Designing a minibinder against an Algimonas acyl-CoA thioesterase

The target is an acyl-CoA thioesterase from Algimonas: MKFLSRRLVMPADLNSRGTLFGGRLLAWIDEEASVYAAVESGAELVATKYISEMDFQAPAMLGDVVEIGMEITNTTRVSITLRCSVRELRSKRDIVRIDRMVFVAIDDNGRPTRLPCGPGLSQSDSP

The starting design is a 63-residue minibinder: DDEEEVEIRVFGFTISVIRKKDGRYTFKMERDFDDDDDDDDDFYENYKKALAIFQEMIDILFQ

The site on the target includes a helical stretch bearing Gly22, Gly23, Leu26 and Asp30, a strand from Leu45 to Ile51 that continues as a loop through Phe56, and another strand and loop bearing Val104, Ile106 and Pro112. All structures and binding effects described here are computed predictions, not experimental measurements. Each candidate is compared with the parent sequence, the best design up to that point.

Does D35L leave binding intact? Prediction: yes, essentially untouched. The binder trades an acidic loop residue for a hydrophobic one, but neither version can be placed reliably on the target, so there are no contacts to interpret. Asp35 stays.

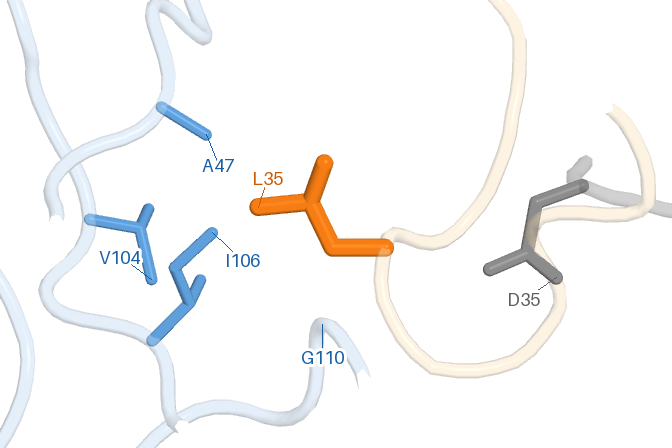
D35L, with the old binder laid onto the new pose, shows the old side chain in gray, the new one in orange and target Ala47, Val104, Ile106 and Gly110 in blue. The close-ups each come from a single predicted structure, whose polar contacts are dashed; the text counts only contacts that most of the models share.

Is I58Q deleterious to binding of the target? Prediction: yes, deleterious. A polar amide replaces a hydrophobic side chain in the binder's helix. The position may need to be nonpolar, although without a dependable pose for either design this is only an inference. Ile58 stays.

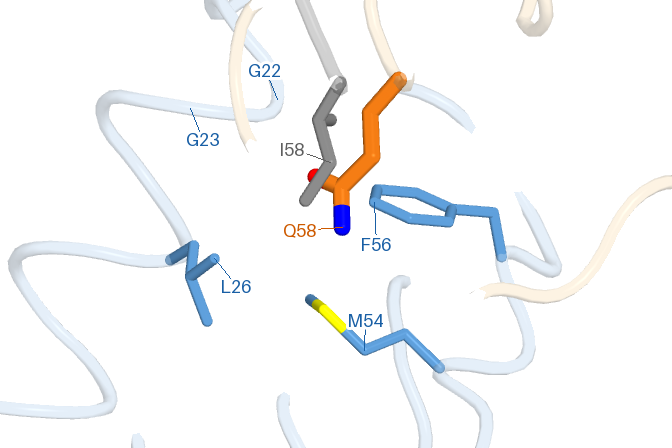
I58Q is shown with target Gly22, Leu26, Met54 and Phe56.

What's the binding outcome of D39K? Prediction: no meaningful shift. The edit reverses a charge in a binder loop, and how the binder docks remains uncertain. The parent sequence is unchanged.

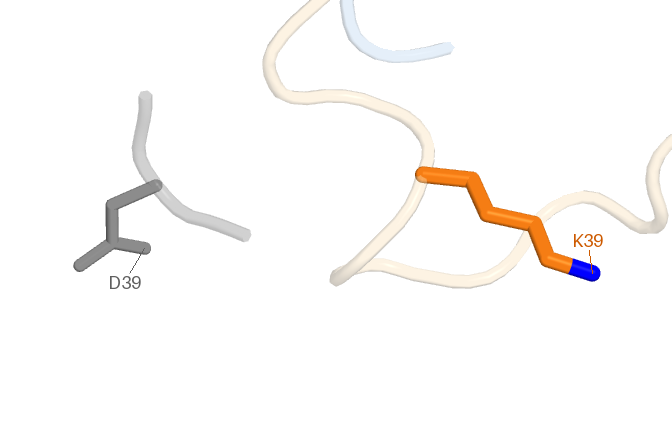
D39K is shown with the old binder laid onto the new pose and no target residue near enough to draw.

Does F54L/D59R leave binding intact? Prediction: no, it impairs binding. The binder's helix loses an aromatic ring and exchanges a negative charge for a positive one. Neither design has a trustworthy pose, and the two effects cannot be separated. Both edits are dropped.

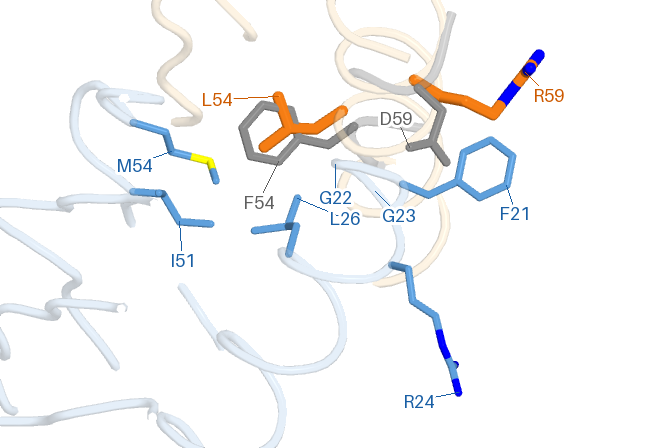
F54L/D59R is shown with target Phe21, Arg24, Leu26, Ile51 and Met54.

Is M29L deleterious to binding? Prediction: no, it is neutral. One medium-sized hydrophobic residue replaces another in the binder's third strand, a conservative exchange that leaves the docking unresolved. Met29 stays.

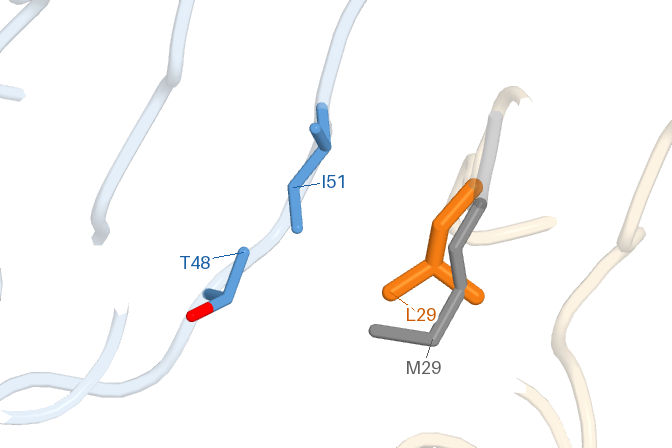
M29L is shown beside target Thr48 and Ile51.

What's the binding outcome of Y44H/F54M? Prediction: no meaningful shift. Unlike the parent sequence, this candidate has contacts we can read: in its helix, His44 rests against target Ile106, and its Met54 against target Leu26. They bring no clear predicted advantage, and neither edit is kept.

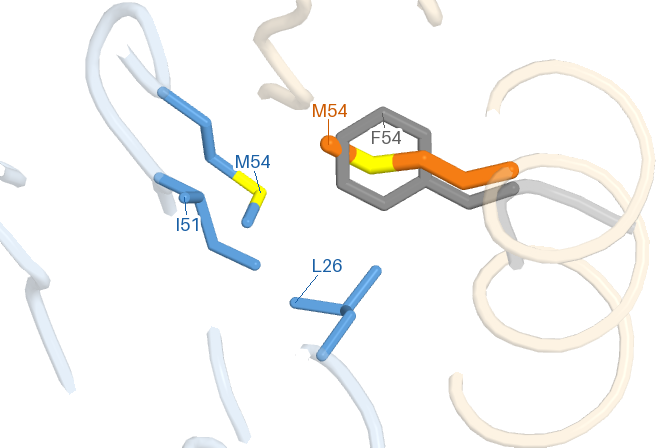
F54M is shown with target Leu26, Ile51 and Met54.

Does F43Y leave binding intact? Prediction: yes, and it improves it greatly. With Phe43 in its helix, the binder has no settled placement. Tyr43 nestles against target Ala47, Val104 and Pro112 and hydrogen-bonds to the backbone of target Thr48. The only addition is a hydroxyl, which probably anchors the ring in this nonpolar patch by giving it a directional bond. This candidate becomes the parent sequence.

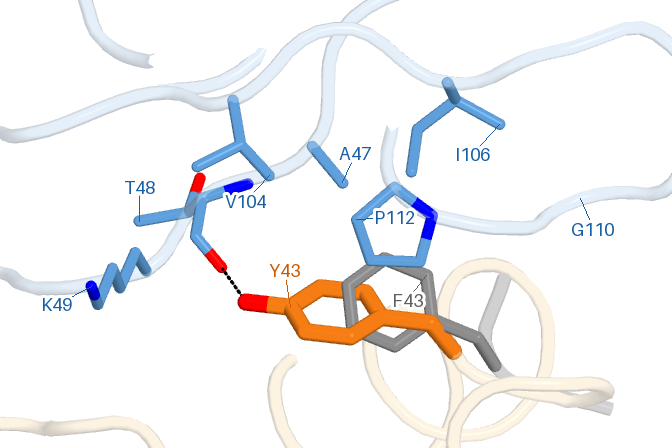
F43Y is shown among target Ala47, Thr48, Val104, Ile106 and Pro112.

Is F62M deleterious to binding? Prediction: no; it is advantageous. At the end of the binder's helix, both side chains lean on target Phe56, and flexible methionine may fit that ring more comfortably. Elsewhere, binder Lys28 and Gln63 lose their packing against target Glu53 and Arg17, respectively, so the contacts alone do not explain the gain. F62M is carried forward.

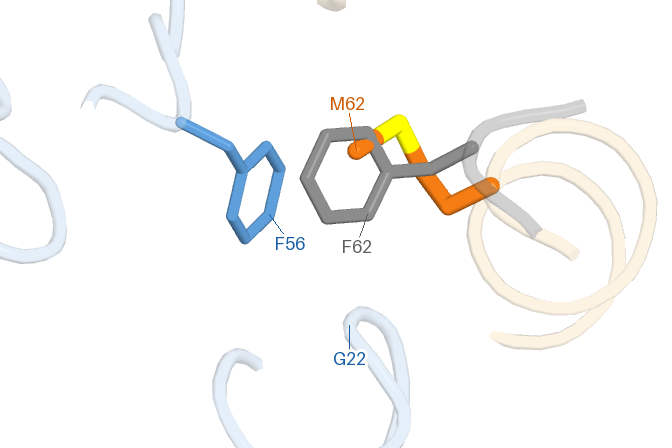
F62M is shown beside target Gly22 and Phe56.

What's the binding outcome of F13I/D40S? Prediction: a reduction. Phe13, in the binder's second strand, grazes target Thr48 and Lys49, and loop residue Asp40 lies against target Pro112; neither replacement keeps a lasting contact. Binder Asp41 also loses its salt bridge to target Arg111, and binder Tyr43 loses its hold on target Thr48 and Val104. That disturbance may outweigh new contacts from binder Lys28, Met29 and Arg31, but neither edit can be blamed alone. Both are discarded.

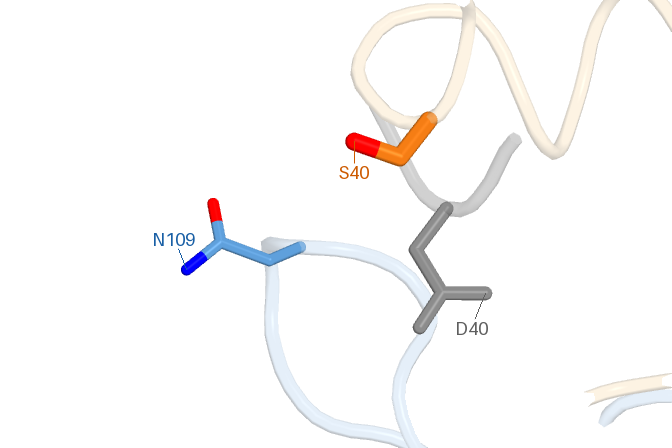
D40S is shown near target Asn109, with the old binder laid onto the new pose.

Does Q63K leave binding intact? Prediction: yes, essentially untouched. The binder's terminal Gln63 hydrogen-bonds through its backbone to target Arg17, whereas lysine only brushes that residue. A bond at a presumably mobile chain end may be worth little. Gln63 stays.

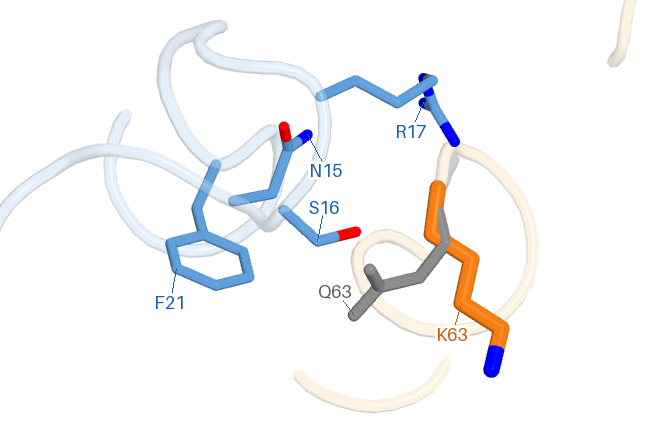
Q63K is shown with target Asn15, Ser16, Arg17 and Phe21.

Is F54Y deleterious to binding? Prediction: yes, strongly deleterious. Phe54 in the binder's helix sits among target Leu26, Ile51 and Met54. Tyrosine keeps the first two contacts, but both it and binder Thr26 lose touch with target Met54. This is the same chemical change as F43Y, yet here the hydroxyl finds no hydrogen-bond partner on the target and probably crowds a hydrophobic pocket. The edit is dropped.

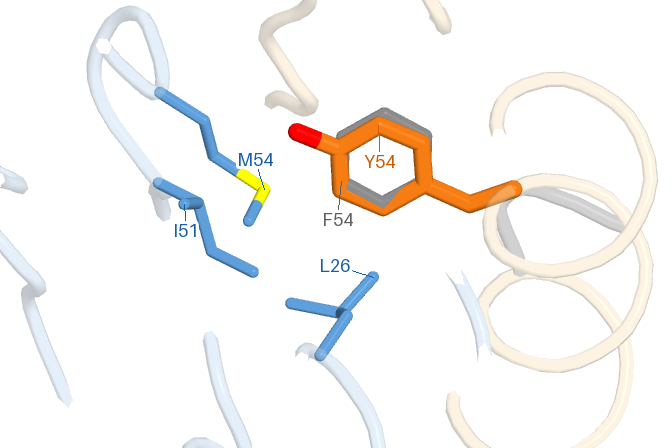
F54Y is shown among target Leu26, Ile51 and Met54.

What's the binding outcome of M29F? Prediction: an improvement. Binder Met29 pairs backbone to backbone with target Ile51. Phenylalanine preserves that hydrogen bond and adds packing against target Thr48 and Ile51. Nearby, binder Lys28 shifts from target Ser52 to Glu53, and binder Phe54 gives up target Ile51. The ring plausibly fills space beside the paired strands; leucine, neutral earlier, is smaller and was tried before the pose had settled. M29F joins the parent sequence.

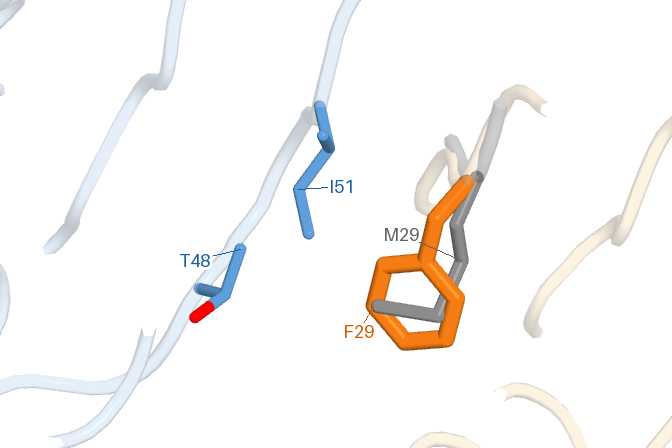
M29F is shown beside target Thr48 and Ile51.

Does D2K/F54L leave binding intact? Prediction: yes, and it improves it. Binder position 2, in a loop, makes no persistent target contact with either charge. Binder Leu54 keeps target Leu26 but lets go of target Met54, while binder Tyr47 gains packing against target Asp30. A smaller hydrophobic residue may let the helix settle, though the charge reversal could also contribute. The earlier setback with F54L involved a different companion edit and parent sequence, so leucine's own effect is never isolated. Both edits are carried forward.

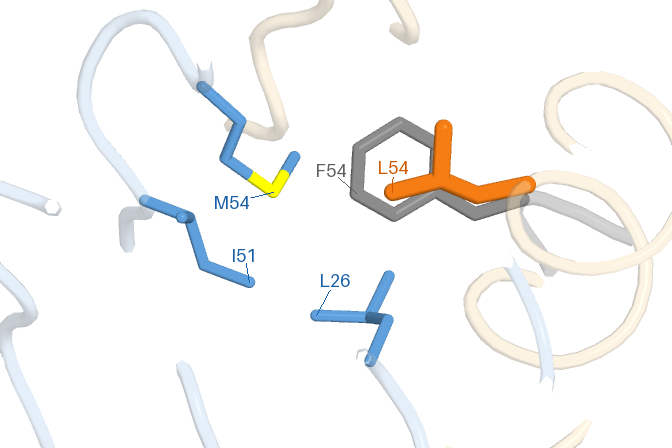
F54L is shown with target Leu26, Ile51 and Met54.

Is F27I deleterious to binding? Prediction: yes, severely so. In the binder's third strand, both residues share a backbone hydrogen bond with target Met54, but phenylalanine reaches target Phe56, whereas isoleucine lies against that methionine instead. Binder Ile18, Lys20 and Thr26 also lose, respectively, their packing, salt bridge and hydrogen bond with target Glu53. The shorter, branched side chain seems to unsettle this part of the sheet, despite a new contact between binder Leu51 and target Leu26. Phe27 stays.

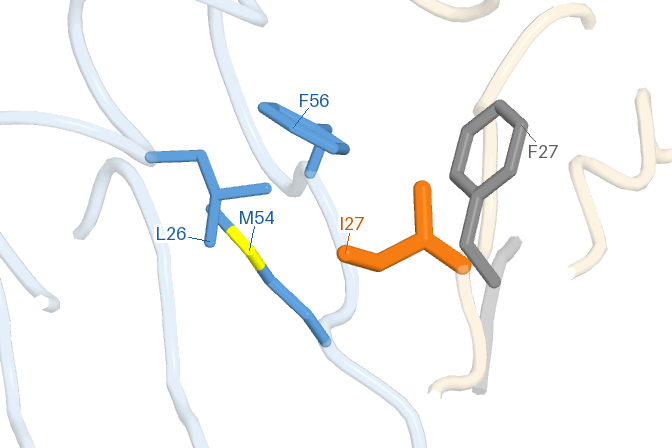
F27I is shown with target Leu26, Met54 and Phe56.

What's the binding outcome of T26S/D42N? Prediction: no meaningful shift. In the binder's third strand, serine retains threonine's hydrogen bond to target Glu53 and its packing against Glu53 and Asp55, losing only target Met54. Binder loop position 42 skims target Gly110 either way, and binder Leu51 picks up target Leu26. The retained hydroxyl may be what counts at position 26. The parent sequence stands.

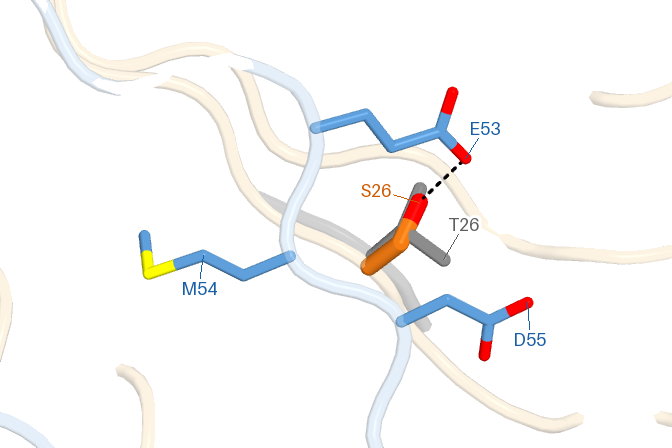
T26S is shown beside target Glu53, Met54 and Asp55.

Does R9E/I58A leave binding intact? Prediction: no, it impairs binding. Position 9, in the binder's first strand, has no stable target contact before or after. Binder Ile58 covers target Gly22, Gly23, Leu26 and Phe56, while alanine reaches only Gly22. Binder Arg24 loses its salt bridge to target Asp55, and contacts rearrange around binder Thr26, Phe27 and Tyr47. Lost hydrophobic bulk would fit the I58Q result too, although R9E may share responsibility. Neither edit is kept.

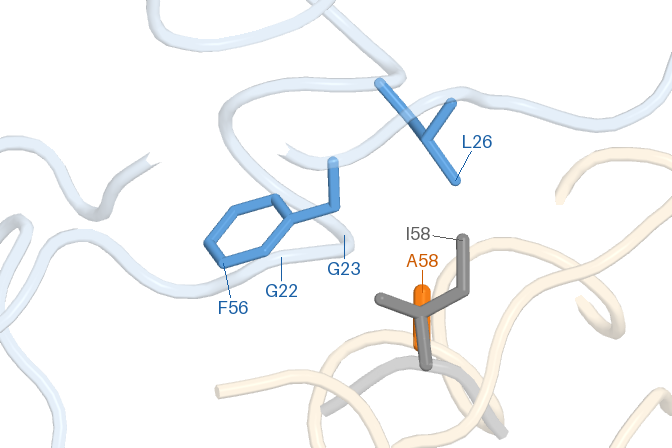
I58A is shown with target Gly22, Gly23, Leu26 and Phe56.

The best design overall carries D2K/M29F/F43Y/F54L/F62M. It has a confidently modelled interface and is predicted to bind far better than the start.

Its sequence is: DKEEEVEIRVFGFTISVIRKKDGRYTFKFERDFDDDDDDDDDYYENYKKALAILQEMIDILMQ

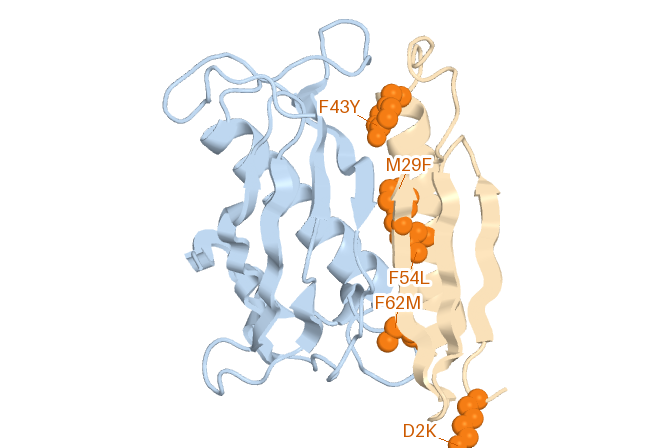
The whole final complex shows the target in pale blue, the binder in pale orange and the side chains that differ from the start as orange spheres.

What, then, does this target want from a binder? The predictions favor a strand whose positions 27, 29 and 31 pair with the backbone of target Met54, Ile51 and Lys49. They favor aromatic rings along it, with Phe27 reaching target Phe56 and Phe29 covering target Thr48 and Ile51. In the model, binder Lys20 and Arg24 meet the charges of target Glu53 and Asp55, and a small hydroxyl-bearing residue suits binder position 26.

On the binder's helix, the predictions favor Tyr43, whose hydroxyl reaches the backbone of target Thr48, along with a nonpolar residue at 54, a bulky hydrophobic one at 58 and methionine at 62. They argue most strongly against tyrosine at 54 and isoleucine at 27, and also against a polar residue at 58. Less certainly, because the evidence comes from paired edits, they discourage shrinking binder Ile58, reversing the charge of Asp59, or changing Phe13 and Asp40 together.